The target was a YheU family protein from a Bdellovibrionales bacterium.

Target sequence: MLAITNGNKKDEEYLEIPRARISSPALSSLIEEFILREGTDYGHTETSLEEKKRVVYKQLDSGRVKIVYSLTTQNTTLILSEDLARL

Starting nanobody, numbered sequentially along the chain: QVQLQESGGGLVQPGGSLRLSCAASGDISNSILVGWYRQSPGKQRELVATIFDGGDPYHVYSVKGRFTISRENAKNAWYLQMNSLKPEDTGVYYCHALLGPLYNSWGQGTQVTVSS

Modelled complex:
């Protein structure tokens, strides 16, 4: 009667890309593109691009941010690990 | 710039099988992932299956158990084995490669028609 929960599997929204599959120059470009796309997300900044990148690298190193391929938007981006876990 | 070309599409009866092939014009051994998408008439292009280099394949729920993606890096190629085909599988199938995080390449598409 009731394999309904097993039949309710949903497709993934993201695939995690292991950092090791991305060269250092390509990762730097991805992070820069991400920062630029989020642009003025912090409202104000006299923080340089290099300072913002350093923060993102620390977040990647700590596992707070993950690199993902979005299956719905068909692009590579960064996402908070806690947001990825909720999916 | 790497170019992708699909082959193996065609007309098939429900329950039949097809094998799609994607040939890349350049080396894909360092790709992040490769995959297959499809677009049915009047709908947006959707993922069918994808696979990391050296990783496990991912198939969307609607094709899991019927379709199998595989890759042959030595031939710069990947494939979609499609079994137990249904009319709902009809569409244009595109191969895709993520060659870097900001570098996507797409094929021209091959028609698959499943008709009784």
């Amino acid at each position: 009667m009731l394999a309904i929960t097993n039949g309710n599997k949903k497709d993934e929204e993201y695939l995690e890309i292991p950092r090791a599959r991305i060269s250092s120059p390509a990762l730097s470009s991805l992070i820069e593109e991400f920062i630029l796309r989020e642009g003025t997300d912090y409202g104000h900044t006299e923080t340089s691009l290099e300072e913002k990148k350093r923060v993102v690298y620390k977040q990647l190193d700590s596992g707070r941010v993950k690199i993902v391929y979005s299956l719905t938007t068909q692009n590579t981006t960064l996402i908070l690990s806690e947001d990825l876990a909720r999916l | 710039q790497v170019q992708l070309q699909e082959s193996g599409g065609g007309l098939v009866q429900p329950g039949g099988s097809l094998r799609l092939s994607c040939a890349a014009s350049g080396d894909i051994s360092n790709s992040i992932l490769v995959g297959w998408y499809r677009q049915s008439p009047g709908k947006q292009r959707e993922l069918v299956a994808t696979i990391f280099d050296g990783g496990d394949p991912y198939h969307v729920y609607s094709v899991k158990g019927r379709f199998t993606i595989s890759r042959e890096n030595a031939k710069n190629a990947w494939y979609l084995q499609m079994n137990s085909l249904k009319p709902e599988d009809t569409g244009v199938y595109y191969c895709h490669a993520l060659l870097g995080p900001l570098y996507n390449s797409w094929g021209q598409g091959t028609q698959v028609t499943v008709s009784s």

All structures and binding outcomes here came from computational prediction, not measurement.

The first mutant was D53→S/L102→R. In the nanobody's CDR2, the D53 backbone had hydrogen-bonded to target R21, while L102 in CDR3 had rested against target S29, L30 and E33. Compared with the starting design, predicted binding was weaker. The pose shifted, S53 bonded to the target's S23 backbone, and R102 ended up near target R37, where like charges may have repelled.

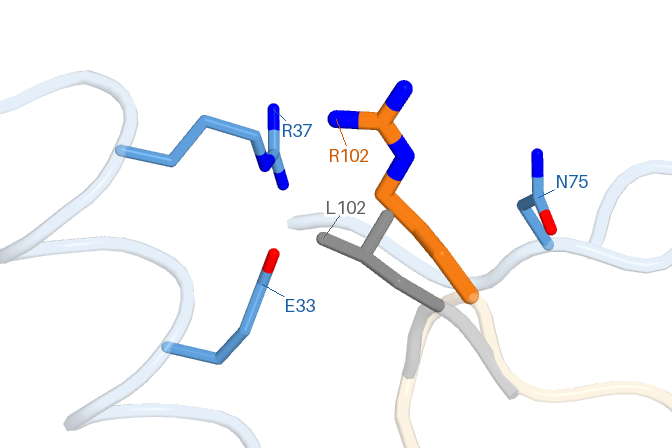
L102→R near target E33, R37 and N75, with the old binder overlaid on the new pose (old side chain gray, new orange, target residues blue). The close-ups each come from a single predicted structure, whose polar contacts are dashed; only those that persist from model to model count as bonds in the text.

Next came L33→I/L102→R, pairing that arginine with a change to the CDR1 leucine that touched target Y69. Predicted affinity fell. I33 kept its contact, and R102 formed a salt bridge with target E33 but still sat near R37. The charge pair perhaps could not repay the leucine's lost packing.

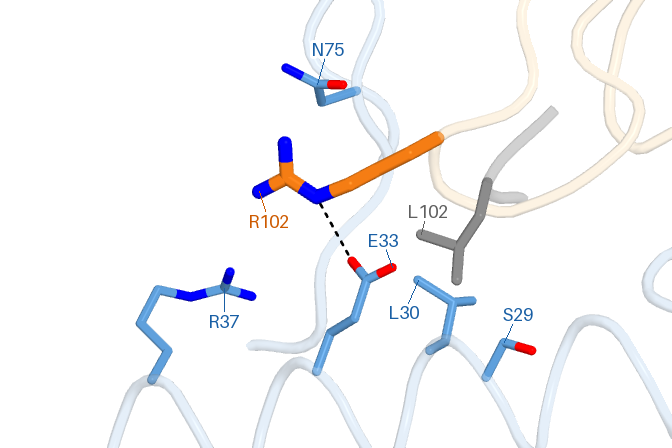
L102→R beside target S29, L30, E33 and R37.

N30→G/L102→T replaced the same helix-facing leucine and a CDR1 residue with no steady contact. The computed verdict was a loss. G30 only grazed target S23 and T102 only grazed target E33, so threonine was probably too short to stand in for leucine.

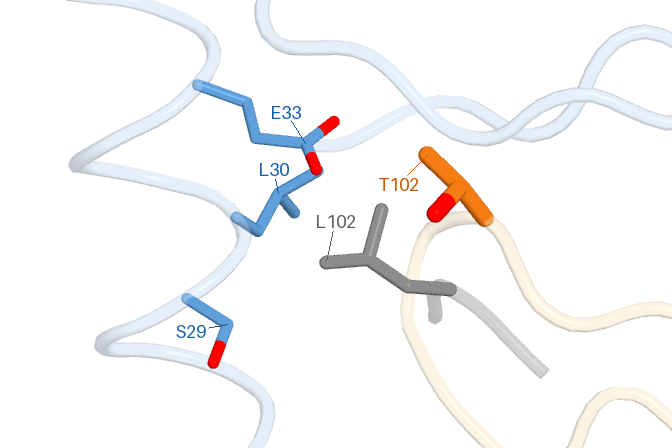
L102→T beside target S29, L30 and E33.

In Y58→F/L98→I, the CDR2 tyrosine had touched target E12 and L15 and bonded to the E12 backbone, and the CDR3 leucine had lain against target Y69. This mutant was predicted to bind far more weakly than the working design. No reliable pose emerged, leaving it unclear whether the missing hydroxyl or isoleucine's branching mattered.

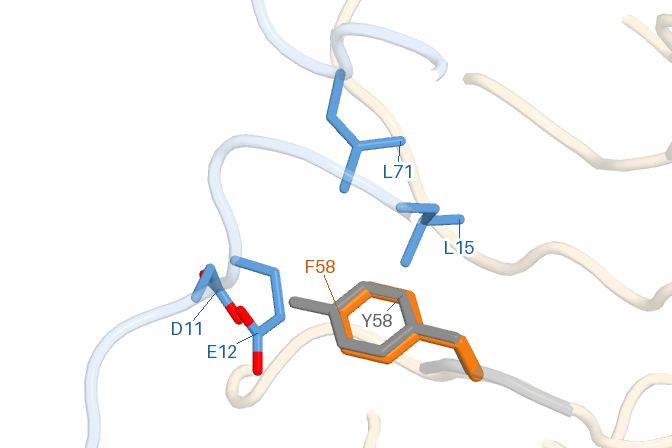
Y58→F laid onto the earlier pose, near target D11, E12 and L15.

D53→S/L98→N/P101→A changed the residues contacting target R21 and Y69, plus a CDR3 proline nestled against target I22, A26, L30 and T76. Predicted affinity improved, and this became the working design. In a shifted pose, S53 bonded to the target's S23 backbone. N98 still touched Y69 but added hydrogen bonds to target T76 and the Q74 backbone, while A101 paired backbone to backbone with T76 and bonded to target E33. A polar network along this strand plausibly helped, though no mutation was tested alone.

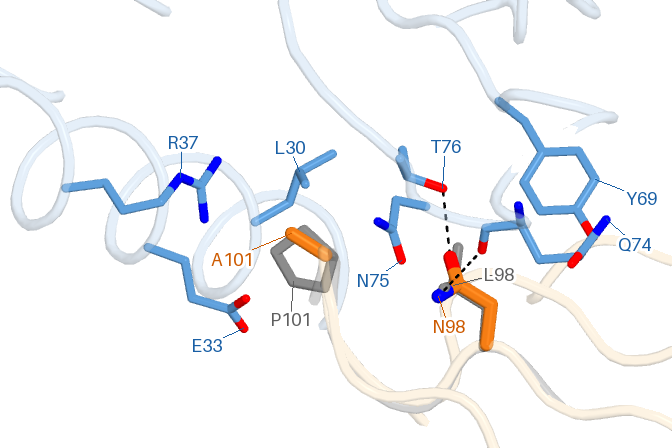
P101→A and L98→N near target E33, Y69, Q74 and T76, with the old binder overlaid on the new pose.

A101→Q/N104→Y altered that alanine and a CDR3 asparagine bonded to target N75 and the Q74 backbone. The model's verdict was a large loss. It found no trustworthy pose, so crowding by the larger side chains was only a guess.

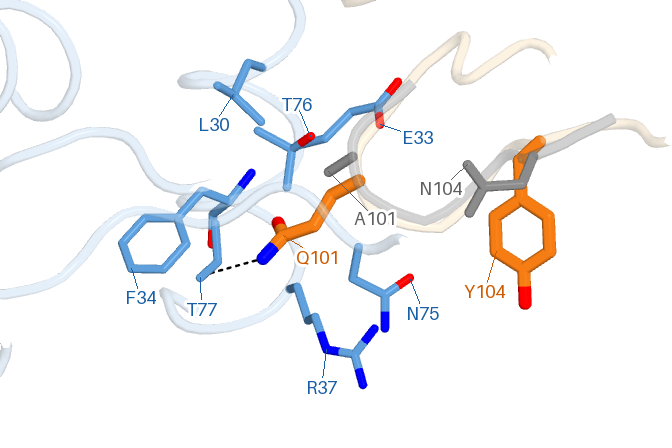
A101→Q and N104→Y near target L30, E33, N75 and T76.

N98→L/N104→M swapped both asparagines bonded to the target's Q74–T76 stretch for hydrophobic residues. Against the working design, modelled binding weakened. The pose moved, and both newcomers touched target Y69, with M104 also on Q74, but the asparagines' hydrogen bonds were gone. Packing alone apparently served this strand less well.

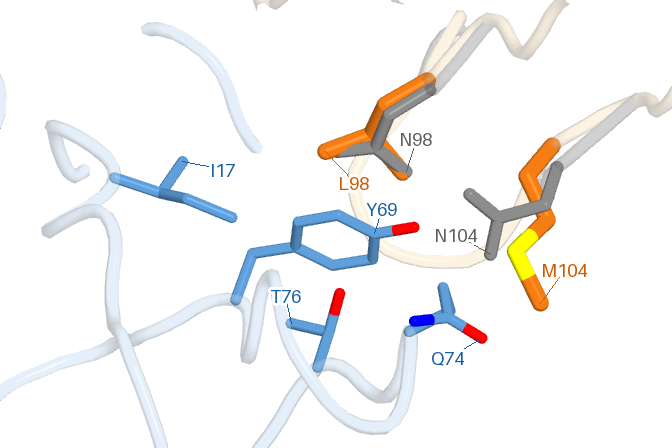
N98→L and N104→M near target Y69, Q74 and T76, with the old binder overlaid on the new pose.

S53→T/N98→I changed the serine bonded to the target's S23 backbone and the asparagine bridging target Q74 and T76. Expected affinity dropped sharply, with no dependable pose. Both new side chains branch close to the backbone, which may have fitted poorly, and isoleucine could not supply asparagine's hydrogen bonds.

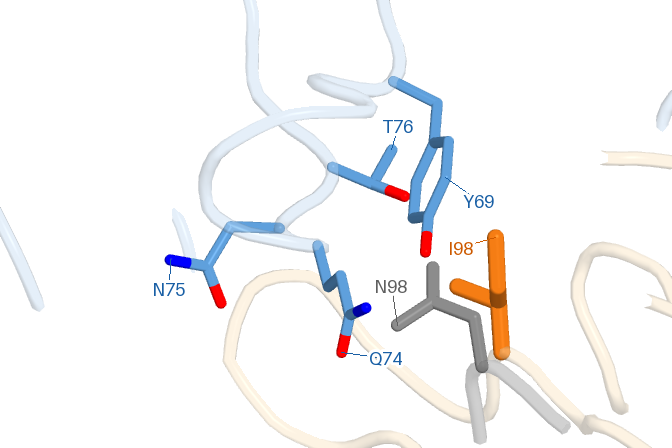
N98→I near target Y69, Q74, N75 and T76.

G100→S/L102→R came next in CDR3, where G100 had brushed target E33 and L102 now lay against target R37 and N75. The prediction was a gain, and both mutations were carried forward. S100 also just brushed E33, and R102 kept the leucine's partners despite sharing R37's charge, so the contacts did not explain the result. Arginine here had earlier appeared in mutants that lost ground, suggesting that its surroundings mattered.

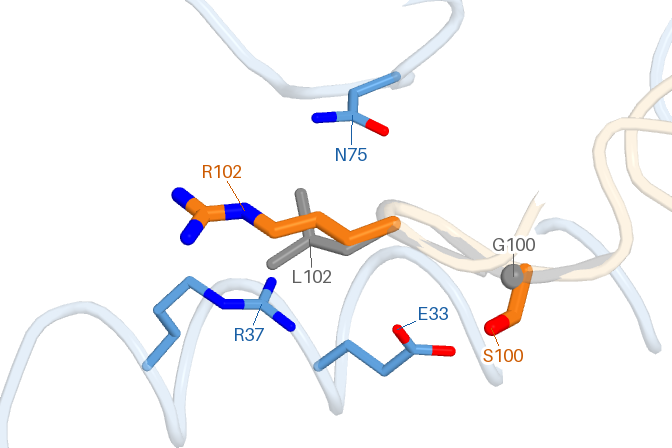
L102→R and G100→S near target E33, R37 and N75.

L33→V/D56→W changed the leucine on target Y69 and a CDR2 aspartate salt-bridged to target R21. Predicted binding was weaker than the working design's. V33 still reached Y69 and W56 lay against R21, but the salt bridge disappeared, as did the nanobody's F52 contact with R21. The bulky indole may have disturbed packing around that arginine.

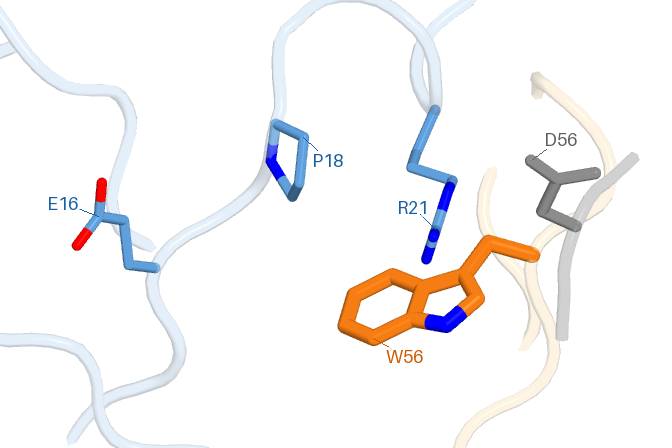
D56→W near target E16, P18 and R21.

In F52→M/Y58→K/R102→G, the CDR2 phenylalanine had touched target M1, I17 and R21, the tyrosine M1 and L15, and the arginine R37 and N75. Computed affinity was greatly reduced. M52 still reached I17 and R21, but K58 found no steady partner and G102 hardly met N75. Nanobody N98 also lost its hold on target Y69 and Q74. Giving up packing in two loops at once was the likely cost.

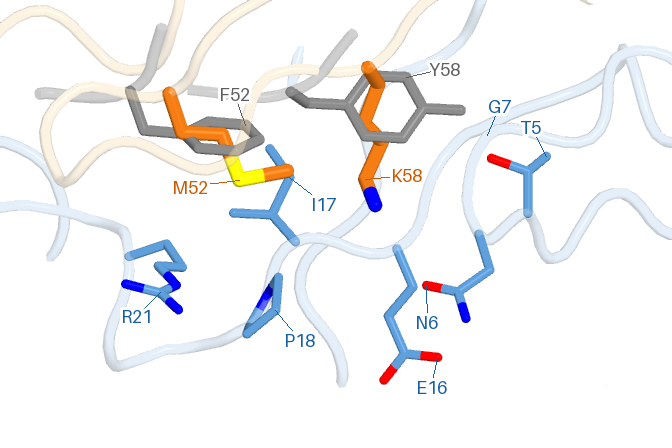
F52→M and Y58→K near target I17, P18 and R21.

F52→L/H96→Y changed the same phenylalanine and a CDR3 histidine resting on target Y69 and Q74. The modelled verdict was roughly neutral, and the working design stayed. L52 kept the phenylalanine's partners, suggesting that a ring was not essential there. Y96 hydrogen-bonded to Y69 but left Q74, and gains and losses elsewhere seemed to cancel.

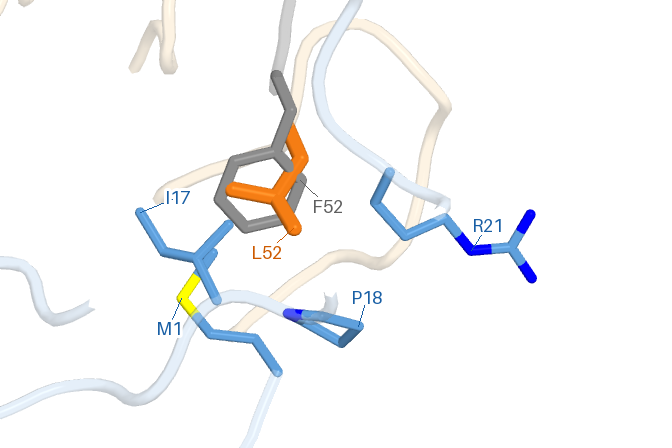
F52→L near target M1, I17 and R21.

S31→A/G54→V replaced a CDR1 serine that skimmed target A26 and a CDR2 glycine paired backbone to backbone with target R21. Predicted binding improved, making this the working design. A31 made no steady contact, whereas V54 kept the backbone bond and added packing against target R21 and S23. Nanobody S53 gained bonds to the R21 backbone, and N30 bonded to target S23. A snugger CDR2 seemed the likeliest reason, although valine was not tested alone.

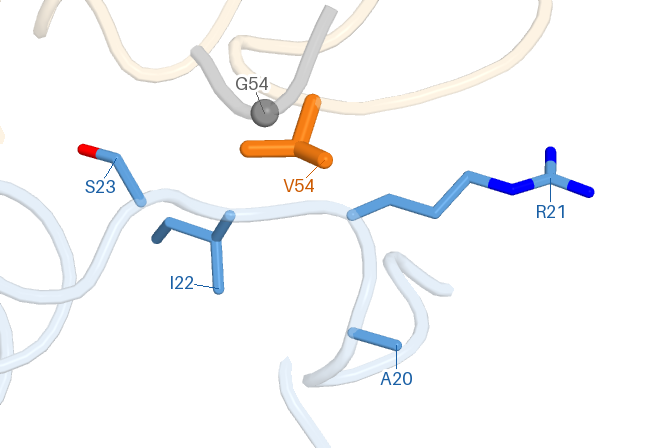
G54→V beside target A20, R21, I22 and S23.

Y58→W/N104→G changed the tyrosine on target L15 and the asparagine bonded to target Q74 and N75. Expected affinity declined. W58 kept L15 and also reached target M1, but G104 had no lasting contact. The larger ring probably could not offset the missing hydrogen bonds.

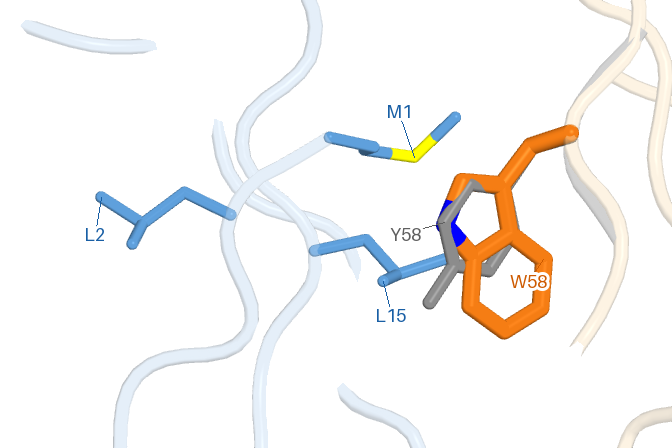
Y58→W near target M1, L2 and L15.

S100→N/N104→S altered the same asparagine and the serine that by now hydrogen-bonded to target E33. The prediction was a heavy loss. N100 had no steady partner, and S104 kept the bond to the target's Q74 backbone but not to N75. Nanobody N98 also lost its Q74 bond, suggesting that this network depended on side-chain length as well as polarity.

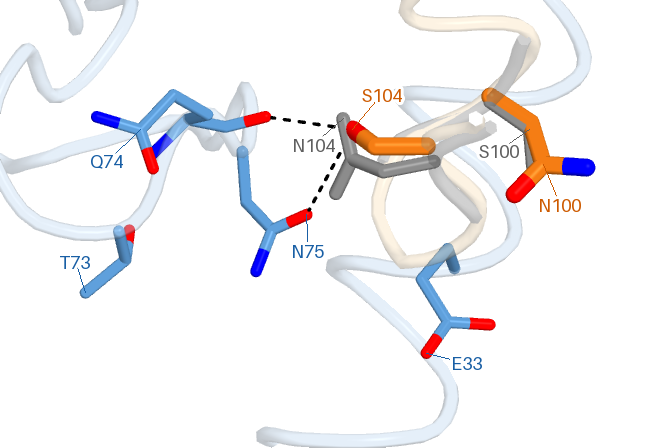
N104→S and S100→N near target E33, Q74 and N75.

In N30→Y/S53→D/R102→N, N30 had contacted target S23 and P25, S53 the target's R21 and S23 backbones, and R102 target R37 and N75. Relative to the working design, predicted binding was much weaker. N102 bonded to target E33 and N75, but Y30 kept only P25 and D53 only its backbone pairing with R21. Nanobody V54 also left S23, so losing the grip around that residue may have outweighed the new bonds.

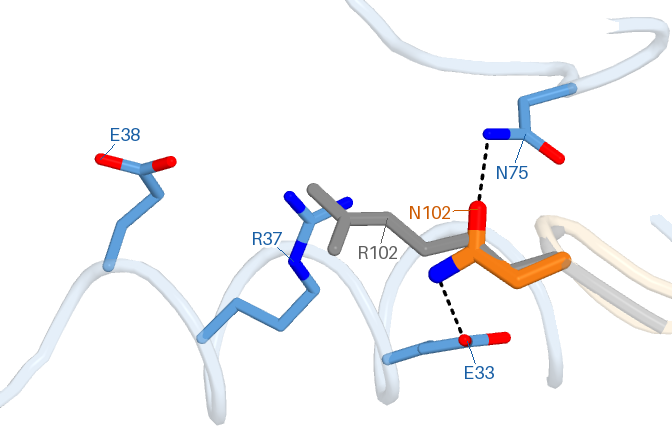
R102→N near target E33, R37, E38 and N75.

The best design overall carried S31→A/D53→S/G54→V/L98→N/G100→S/A at position 101 in place of proline/L102→R. It had a confidently modelled interface and was predicted to bind far better than the start.

Final sequence: QVQLQESGGGLVQPGGSLRLSCAASGDISNAILVGWYRQSPGKQRELVATIFSVGDPYHVYSVKGRFTISRENAKNAWYLQMNSLKPEDTGVYYCHANLSARYNSWGQGTQVTVSS

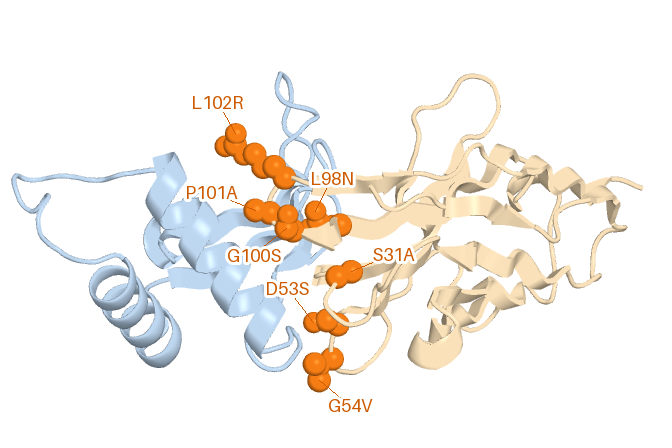
The final complex, with the target pale blue, the binder pale orange and side chains that differ from the start as orange spheres.

Taken together, the predictions favored polar side chains of matching length along the target's Q74–T76 strand. Nanobody N98 and N104 supplied its hydrogen bonds, A101 paired with its backbone, and S100 reached nearby target E33. Around target R21 and S23, they favored a small hydrogen-bonding serine at 53, a compact hydrophobic valine at 54 and the original N30. Hydrophobic or aromatic packing completed the interface: nanobody F52 (leucine appeared tolerable) on target I17, Y58 on L15, L47 on L71, L33 and H96 on Y69, and Y37 and W106 on Q74.

The changes to avoid, by these predictions, were replacing N104 or Y58, returning to a hydrophobic residue at 98, and putting threonine or aspartate at 53, though each was tested only alongside other mutations. Arginine at 102 was favored only in the remodelled CDR3, where its closeness to target R37 remained a possible liability.